# Shaping an antibody against a Thioalkalivibrio protein

The target, UPF0125 protein ENN42_10500 from Thioalkalivibrio: MSEKGSIQVQVVYARPEGIFLNDCVLAPGATIDDALLASGLMNRHSEIDWQVLQVGVYGKVLKRSHELVDGDRVEIYRPLEEMARSSREELTRDDKA

The starting antibody Fv: VH: QVQLQESGPGLVAPSQSLSITCTVSGFSLSDSFVNWVRQPPGKGLEWLGMIFTSPQPYYNSALKSRLSISKDNSKSQVFLKMNSLHTDDTARYYCARLKKPYLDYWGQGTTVTVSS VL: DIVLTQSPASLSASVGETVTITCRASGNIYKNLAWYQQKQGKSPQLLVYYTDKLADGVPSRFSGSGSGTQYSLKINSLQPDDFGSYYCQHIDGTTMTFGGGTKLEIK

Predicted starting complex, target first:
């Protein structure tokens, strides 16, 4: 099938509060940035800073222009600085509660 | 320095096709999303479609059968084609860049009049 | 698809007044709503994104608010340059939607 075919990818954003997971059907040649838009992530997570967002596939950090293949899982990674700040805030709240 | 500029036919007869070219500068089409929006005289904005980096187009479902969006990254151009024109297609046509989730730069628009 | 309903469709006000226009979504849009201003004869310009964040250069007398399905744009102390049309906008994956618009006219 020269069927333009499609690729099926998954977009995953995991936080302590929960996980965003959505399957996307995209055209061959789709990039990480295409998957981010199509997944609806930005509708559900307006707190994300798109300027400093790190992304990747199966634990490897990649550019948003990276071309995806069928079966790829796009992962959103929080910056280490943001993760450390969030952990400190949680510990501070727990101590005072 | 980001600019988008539409160029179209001006006047077109009913039942024919229109073609509009959006020429961009100050950014690359290979990593950007471009949208088409029209505005009939005295009316609101109607989204027509967008083209992804890949470059898969997506369309307003009500108009999908008549629309074709494509691009040429090397020429910094995005193309809109609409077939089977009707006088209701008279509008100002804009192209605009998506900076997720909003349109941050718009062209000046080009008016297309569909009339006998 | 999400439908955005703006009200009022038109509004007359004087310089110095405060006005509020509303945008209702047919389903939860999780604060992913933008507002655009279109002055007569000009292209639309972004005013507000993500419900309440002002675009660069937009005066603080503009403010957005809302959650769920109900959203508002407030303009304090109207200036002559504020008259024109206002549109709300949402994007959901591969589909973008505009509200029907609100025309703000000088009294």
């Amino acid at each position: 099938m020269s069927e333009k075919g499609s690729i099926q990818v998954q977009v995953v954003y995991a936080r302590p509060e929960g996980i965003f997971l959505n399957d996307c059907v995209l055209a061959p040649g789709a990039t990480i940035d295409d998957a981010l838009l199509a997944s609806g992530l930005m509708n559900r997570h307006s707190e994300i800073d798109w300027q400093v967002l790190q992304v990747g596939v199966y634990g490897k950090v990649l550019k948003r222009s990276h071309e995806l293949v069928d079966g790829d899982r796009v992962e959103i990674y929080r910056p280490l600085e943001e993760m450390a700040r969030s952990s400190r805030e949680e510990l501070t709240r727990d101590d005072k509660a | 320095q980001v600019q988008l500029q539409e160029s179209g036919p001006g006047l077109v007869a009913p039942s024919q096709s229109l073609s509009i070219t959006c020429t961009v500068s100050g950014f690359s089409l290979s990593d950007s999303f471009v949208n088409w929006v029209r505005q009939p005289p005295g009316k609101g904005l109607e989204w027509l479609g967008m083209i992804f980096t890949s470059p898969q187009p997506y369309y307003n479902s009500a108009l999908k059968s008549r629309l074709s969006i494509s691009k040429d990254n090397s020429k910094s151009q995005v193309f809109l084609k609409m077939n089977s024109l009707h006088t209701d297609d008279t509008a100002r046509y804009y192209c605009a860049r998506l900076k997720k989730p909003y349109l941050d730069y718009w062209g000046q628009g080009t008016t297309v009049t569909v009339s006998s | 698809d999400i439908v955005l309903t703006q009200s009022p469709a038109s509004l007359s006000a004087s310089v110095g007044e405060t006005v509020t226009i509303t945008c209702r979504a047919s389903g939860n849009i999780y604060k992913n709503l933008a507002w655009y201003q279109q002055k007569q004869g000009k292209s639309p310009q972004l005013l507000v994104y993500y419900t309440d964040k002002l675009a660069d250069g937009v005066p603080s007398r503009f403010s957005g608010s809302g959650s769920g399905t109900q959203y508002s744009l407030k303009i304090n102390s109207l200036q002559p340059d504020d008259f024109g049309s206002y549109y709300c906008q949402h994007i959901d994956g591969t589909t973008m939607t505009f509200g029907g618009g609100t025309k703000l006219e000088i009294k």

The site centres on the target's helical residues Asp33, Asp34, Leu37, Ala38 and Met42 through Arg44, bordered by a strand and loops. The heavy chain covers the Asp34 side and the light chain the Asn43 side. Numbering is sequential along each chain.

All structures and binding outcomes here are computed, not measured. Each trial modifies the current lead, initially the starting antibody.

## Around target Asp34 and Asn43

The first trial puts tyrosine and isoleucine in place of heavy-chain Phe52 and Thr53, and valine and proline in place of light-chain Ile91 and Asp92. Predicted binding is far weaker, with no reliable pose. In the lead, Thr53 hydrogen-bonds to target Thr31 and Asp34, and Asp92 to target Asn43. Neither replacement side chain can do that, though no single substitution can be blamed.

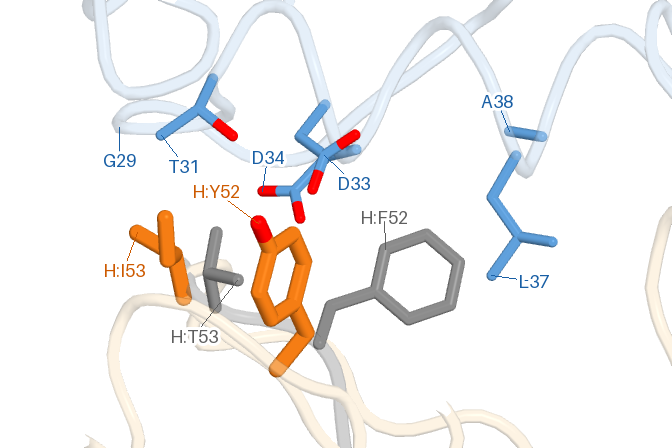
Heavy-chain Tyr52 and Ile53 overlaid on the lead's pose near target Thr31, Asp34 and Leu37, with old side chains gray, new ones orange and the target blue. Only one of the repeated predictions is pictured each time, with dashes for its possible hydrogen bonds; the text counts only contacts that most of the models share.

Valine in place of heavy-chain Pro101, with glutamate in place of light-chain Asp92, renders the binder less potent in the prediction. Valine keeps proline's packing on target Met42, but the longer glutamate gives up the bond to target Asn43. The pose shifts, costing heavy-chain Thr53 its bonds to target Asp34.

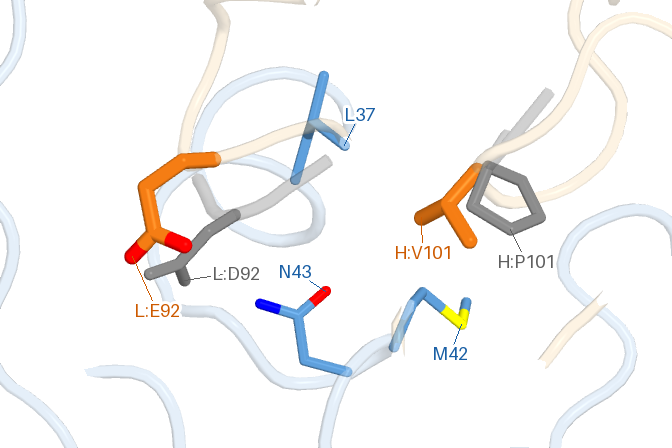
Heavy-chain Val101 and light-chain Glu92 with target Leu37, Met42 and Asn43.

With leucine in place of light-chain Gly93, the modelled hold on the target is far weaker. The glycine only grazes target Leu37 and Ala38, and the variant finds no dependable pose. This spot may lack room for leucine, or need glycine's backbone freedom.

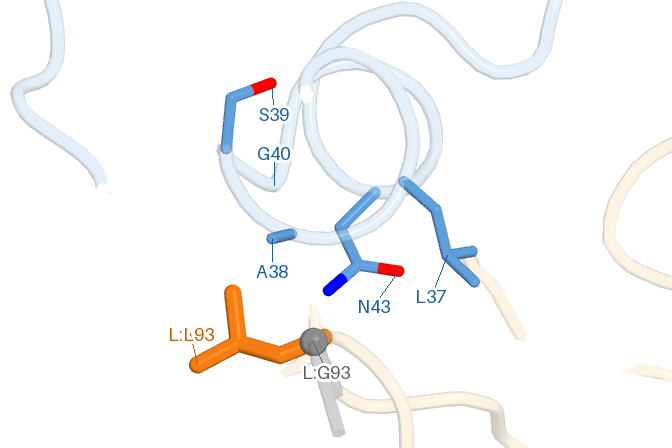
Leucine in place of light-chain Gly93, near target Leu37, Ala38 and Gly40.

Glutamate in place of light-chain Tyr30 is expected to leave the binder much less able to bind. The tyrosine rests against target Asn43 and Arg44, and without it the pose is uncertain. A charge complementary to arginine apparently cannot replace the ring's broad surface.

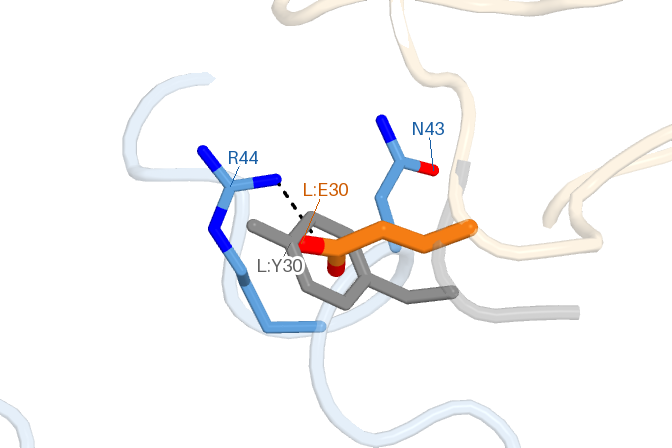
Glutamate in place of light-chain Tyr30, near target Asn43 and Arg44.

Tyrosine and serine in place of light-chain Ile91 and Asp92 probably leave the antibody binding far less tightly. No trustworthy pose emerges. A ring is added where isoleucine just brushes target Leu37 and Asn43, and the acid that bonds to Asn43 is removed. Either could be responsible.

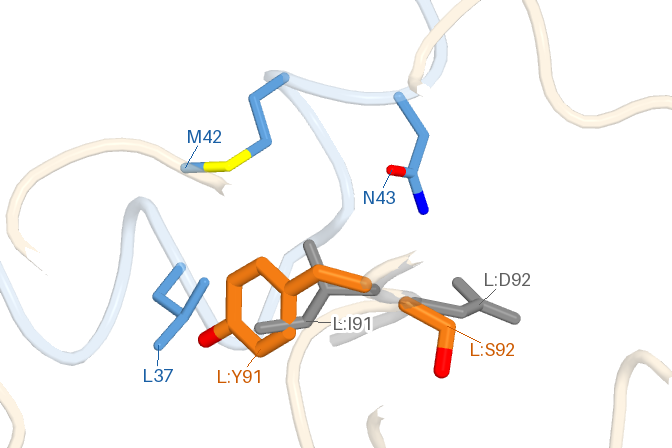
Light-chain Tyr91 and Ser92 overlaid on the lead's pose near target Leu37, Met42 and Asn43.

Tyrosine in place of heavy-chain Phe52, on its own, renders the binder far less potent by prediction. Phenylalanine lies against target Asp34, Leu37 and Ala38, while the variant has no credible pose. The only addition is a hydroxyl, which suggests a snug, largely nonpolar spot.

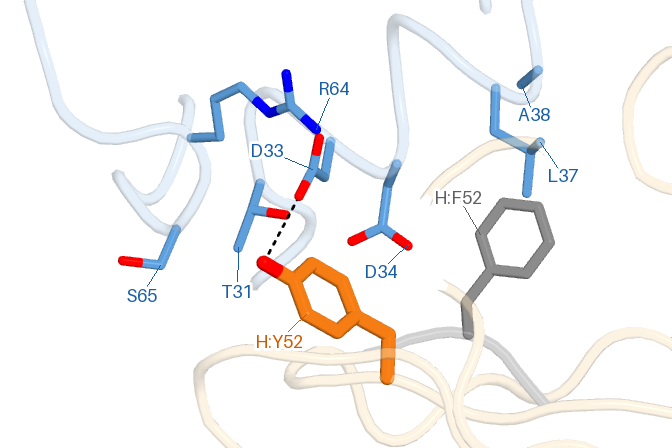
Tyrosine in place of heavy-chain Phe52, near target Asp34, Leu37 and Ala38.

With only tyrosine in place of light-chain Ile91, the computed hold is much weaker. The pose is again unresolved, so this substitution is damaging even with Asp92 intact. A rigid ring may not fit beside target Leu37.

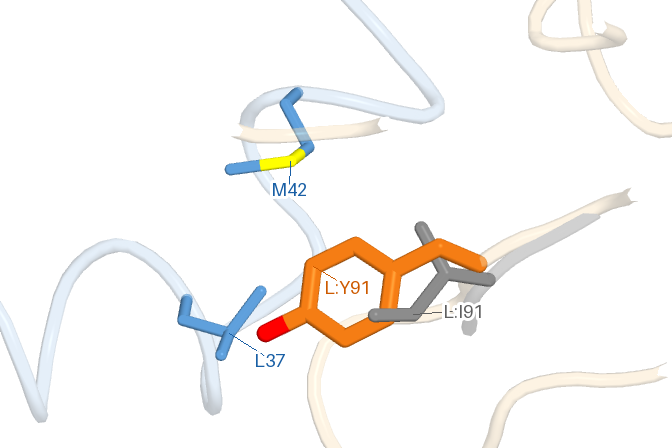
Light-chain Tyr91 overlaid on the lead's pose near target Leu37 and Met42.

## The Met42 and Leu37 surface

Next come glutamate and valine in place of heavy-chain Lys100 and Pro101, with serine and glutamate in place of light-chain Asn32 and Asp92. This variant is predicted to bind better and becomes the current lead.

Lys100 forms a salt bridge with target Asp33 but sits near the like charge of target Arg64. In a shifted pose, Glu100 lies along target Met42 and Trp50 instead. Val101 still meets Met42, Ser32 keeps the bond to target Asn43, and Glu92 hardly reaches it. Since Val101 and Glu92 fared worse as a pair, the gain likely depends on Glu100, Ser32 or both.

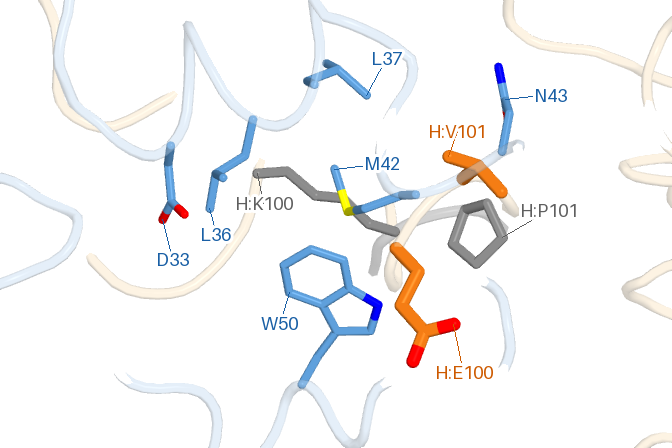
Heavy-chain Glu100 and Val101 with target Asp33, Met42 and Trp50.

Serine and tryptophan in place of heavy-chain Phe33 and Tyr58 probably leave the antibody binding less tightly. Serine loses phenylalanine's packing on target Leu37, while tryptophan trades tyrosine's hydrogen bond to target Asp34 for contact with target Leu26. Their effects cannot be separated.

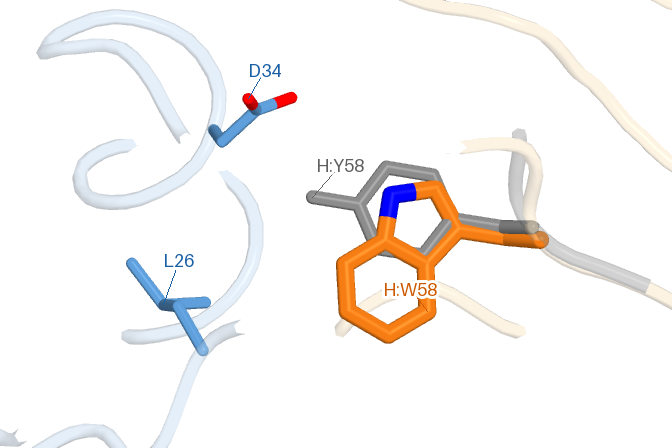
Tryptophan in place of heavy-chain Tyr58, with target Leu26 and Asp34.

Threonine, isoleucine, leucine and tyrosine in place of light-chain Tyr30, Tyr50, Ile91 and Gly93, respectively, render the binder far less potent in the model. No convincing pose remains. The rings against target Arg44 and Ser46 both go, and position 93 gains bulk, as it did with leucine.

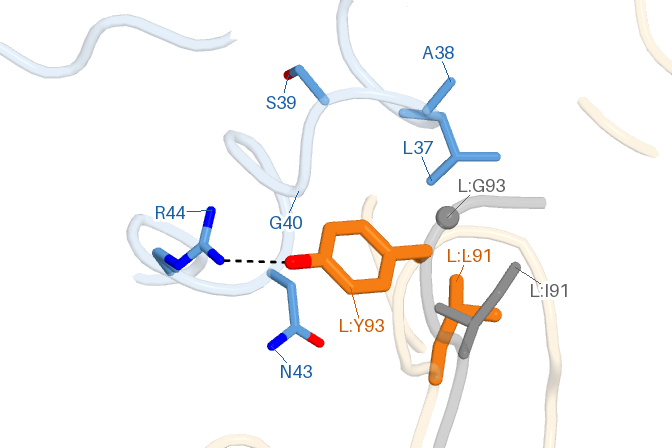
Light-chain Tyr93 and Leu91 near target Leu37, Ala38 and Asn43.

With tryptophan, lysine and proline in place of heavy-chain Phe33, Glu100 and Val101, plus asparagine in place of light-chain Ser32, the predicted hold is far weaker. The pose is unreliable. Three substitutions restore starting residues around target Met42 and Asn43, and the other enlarges the ring on target Leu37, so the cause is ambiguous.

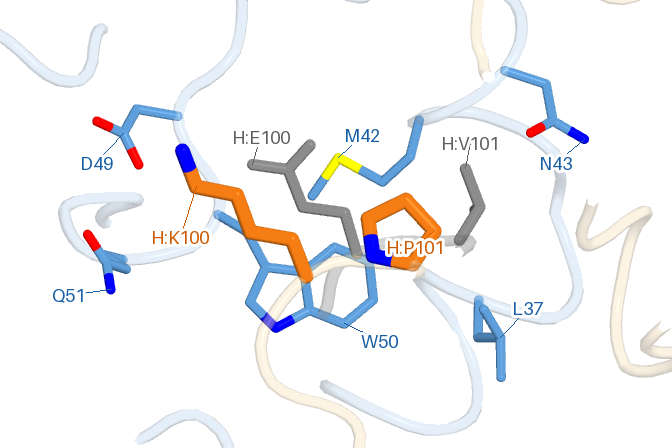
Heavy-chain Lys100 and Pro101 near target Met42, Asn43 and Trp50.

## From Leu26 across the helical face

Phenylalanine in place of heavy-chain Tyr58 is expected to leave the binder better able to bind, and the variant becomes the current lead. The hydrogen bond to target Asp34 disappears, and the ring only skims target Leu26. Heavy-chain Phe52, however, settles against target Asp34, Leu37 and Ala38. That repacking may be worth more than the lost bond.

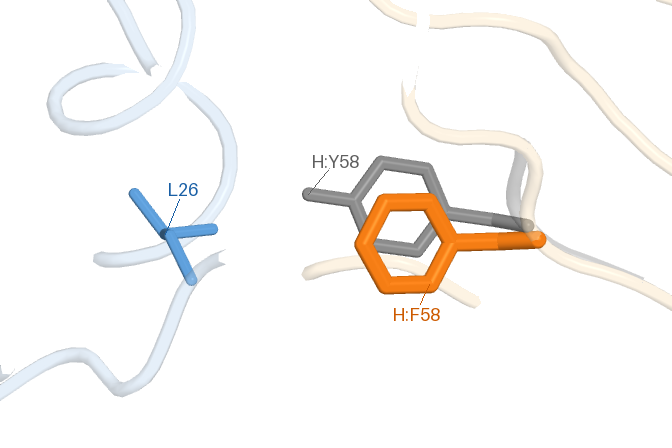
Phenylalanine in place of heavy-chain Tyr58 near target Leu26, with the previous binder overlaid on the new pose.

Lysine and tryptophan in place of heavy-chain Phe33 and Tyr105 probably leave the antibody binding about as tightly, so the lead stays. Lysine keeps contact with target Leu37 and forms salt bridges with target Asp33 and Asp34, perhaps compensating for the missing ring. Neither residue at 105 steadily touches the target.

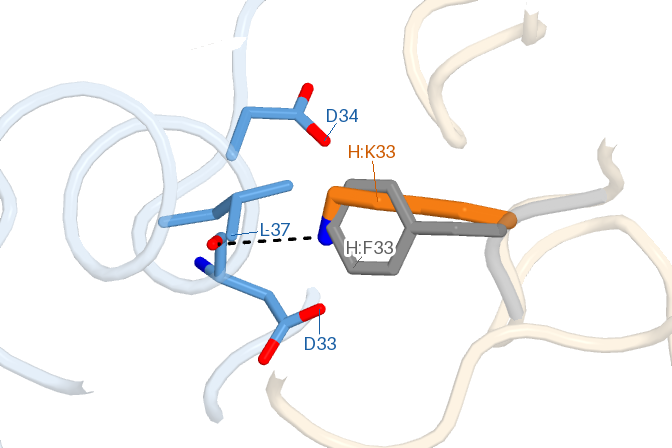
Lysine in place of heavy-chain Phe33, with target Asp33, Asp34 and Leu37.

Asparagine, serine, proline and glutamate in place of heavy-chain Gln56, Glu100, Val101 and Asp104, respectively, render the binder much less potent by prediction. Position 56 moves its hydrogen bond from the backbone of target Ala27 to that of Pro28, and 104 stays clear of the target. Ser100 and Pro101 largely let go of target Met42, a plausible source of the loss.

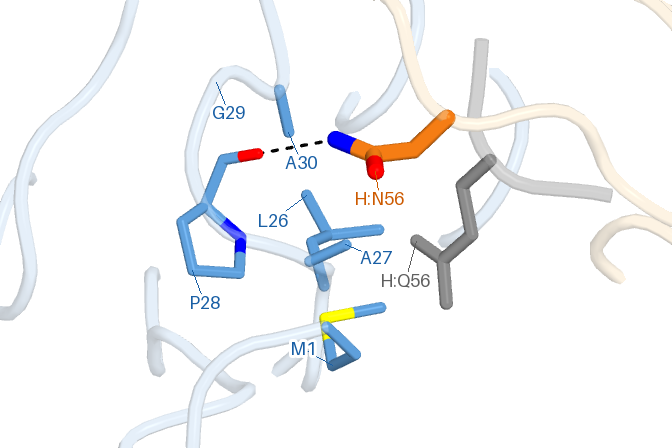
Asparagine in place of heavy-chain Gln56, with target Leu26, Ala27 and Pro28.

With tyrosine in place of heavy-chain Phe52, and arginine, asparagine and isoleucine in place of light-chain Tyr30, Asp56 and Thr94, the modelled hold is far weaker. No firm pose is found. Tyr52 was already costly alone, and Arg30 could bring a like charge toward target Arg44. The lead's Asp56 and Thr94 make little or no contact.

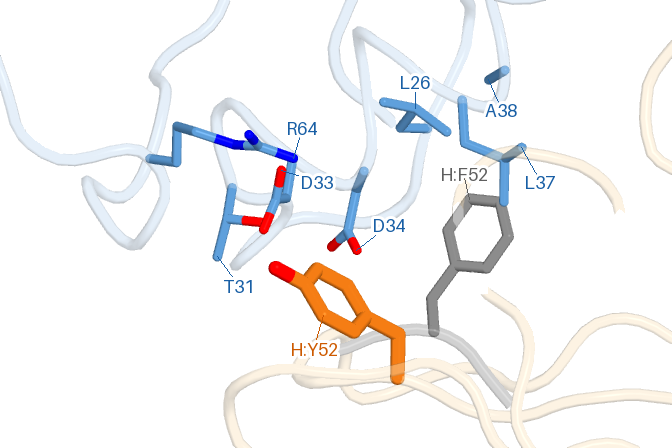
Heavy-chain Tyr52 overlaid on the lead's pose near target Asp34, Leu37 and Ala38.

## The light-chain loops at Asn43

Serine in place of heavy-chain Pro55, with glycine in place of light-chain Ile91, is expected to leave the binder better able to bind. This becomes the current lead. Position 55 has no lasting contact either way, and 91 keeps its backbone bond to target Asn43. Light-chain Ser32 and Glu92 gain contacts with Asn43, and heavy-chain Phe52 reaches target Leu26. Either substitution might be letting the loops settle closer.

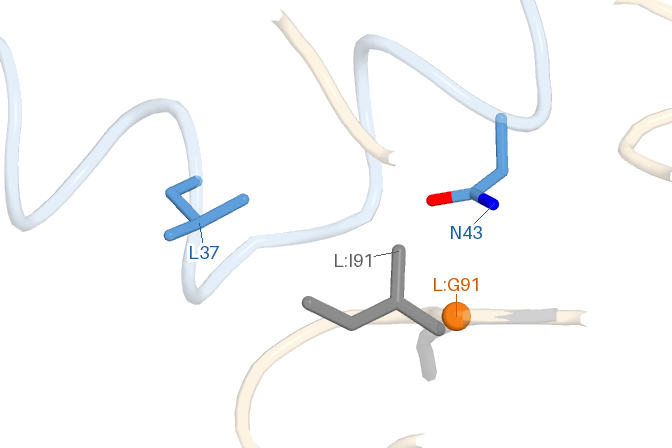
Glycine in place of light-chain Ile91, with target Leu37 and Asn43.

Leucine in place of light-chain Ser32 probably leaves the antibody binding far less tightly. Serine hydrogen-bonds to both the side chain and backbone of target Asn43, whereas leucine merely presses against it and Met42. Light-chain Glu92 also loses its salt bridge to target Arg44. Asn43 seems to need a polar partner here.

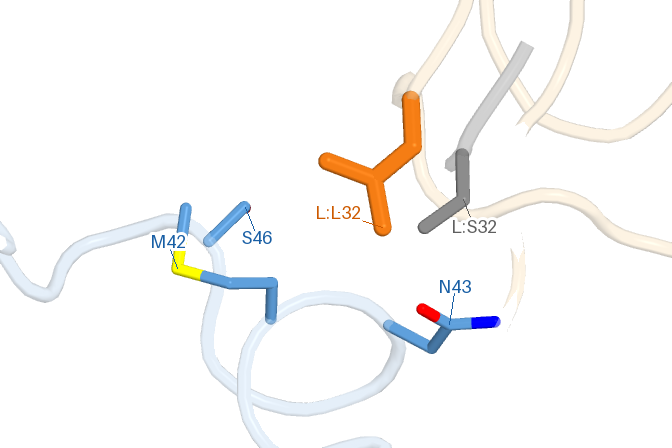
Leucine in place of light-chain Ser32, with target Met42, Asn43 and Ser46.

Glutamine in place of heavy-chain Glu100, with glutamate in place of light-chain Gly91, leaves predicted potency about unchanged, and the lead stands. Gln100 still covers target Met42 and Trp50, suggesting that reach matters more than negative charge. Glu91 keeps the backbone bond to target Asn43, so glycine appears dispensable, although the salt bridge from light-chain Glu92 to target Arg44 is lost.

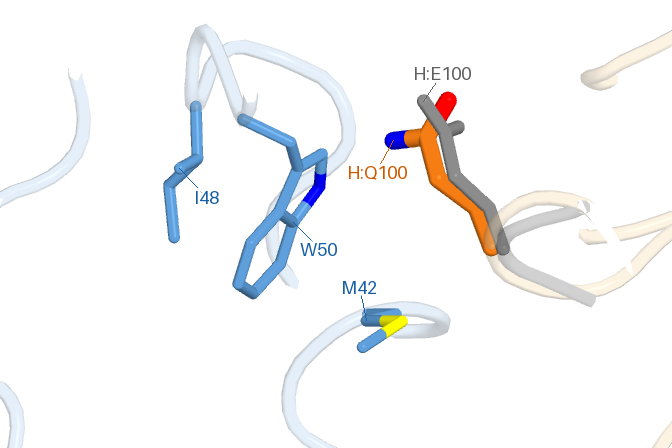
Glutamine in place of heavy-chain Glu100, with target Met42, Ile48 and Trp50.

## What this target wants

The best design, predicted to bind far better than the start: VH: QVQLQESGPGLVAPSQSLSITCTVSGFSLSDSFVNWVRQPPGKGLEWLGMIFTSSQPFYNSALKSRLSISKDNSKSQVFLKMNSLHTDDTARYYCARLKEVYLDYWGQGTTVTVSS VL: DIVLTQSPASLSASVGETVTITCRASGNIYKSLAWYQQKQGKSPQLLVYYTDKLADGVPSRFSGSGSGTQYSLKINSLQPDDFGSYYCQHGEGTTMTFGGGTKLEIK

It carries heavy-chain Ser55, Phe58, Glu100 and Val101, and light-chain Ser32, Gly91 and Glu92.

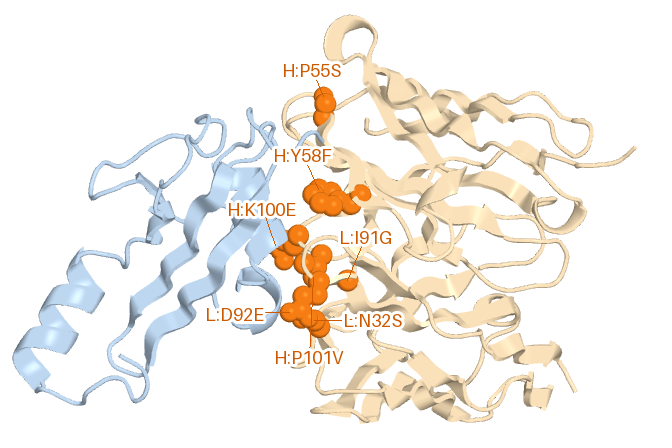
The whole final complex, target pale blue and binder pale orange, with side chains that differ from the start as orange spheres.

On the heavy chain, the predictions favor Phe52 against target Leu37 and Ala38, with Thr53 and Ser54 hydrogen-bonding to target Asp34. Position 33 takes phenylalanine or, apparently, lysine, and 58 does better as phenylalanine than tyrosine. Target Met42 and Trp50 suit glutamate or glutamine at 100, alongside Val101.

On the light chain, they favor a small hydrogen-bonding side chain at 32 and a backbone bond from 91, both to target Asn43. Tyr30 and Glu92 engage target Arg44, and Tyr50 rests on target Ser46.

The predictions argue against tyrosine at heavy-chain 52 and, on the light chain, against glutamate at 30, leucine at 32, tyrosine at 91 and bulk at 93.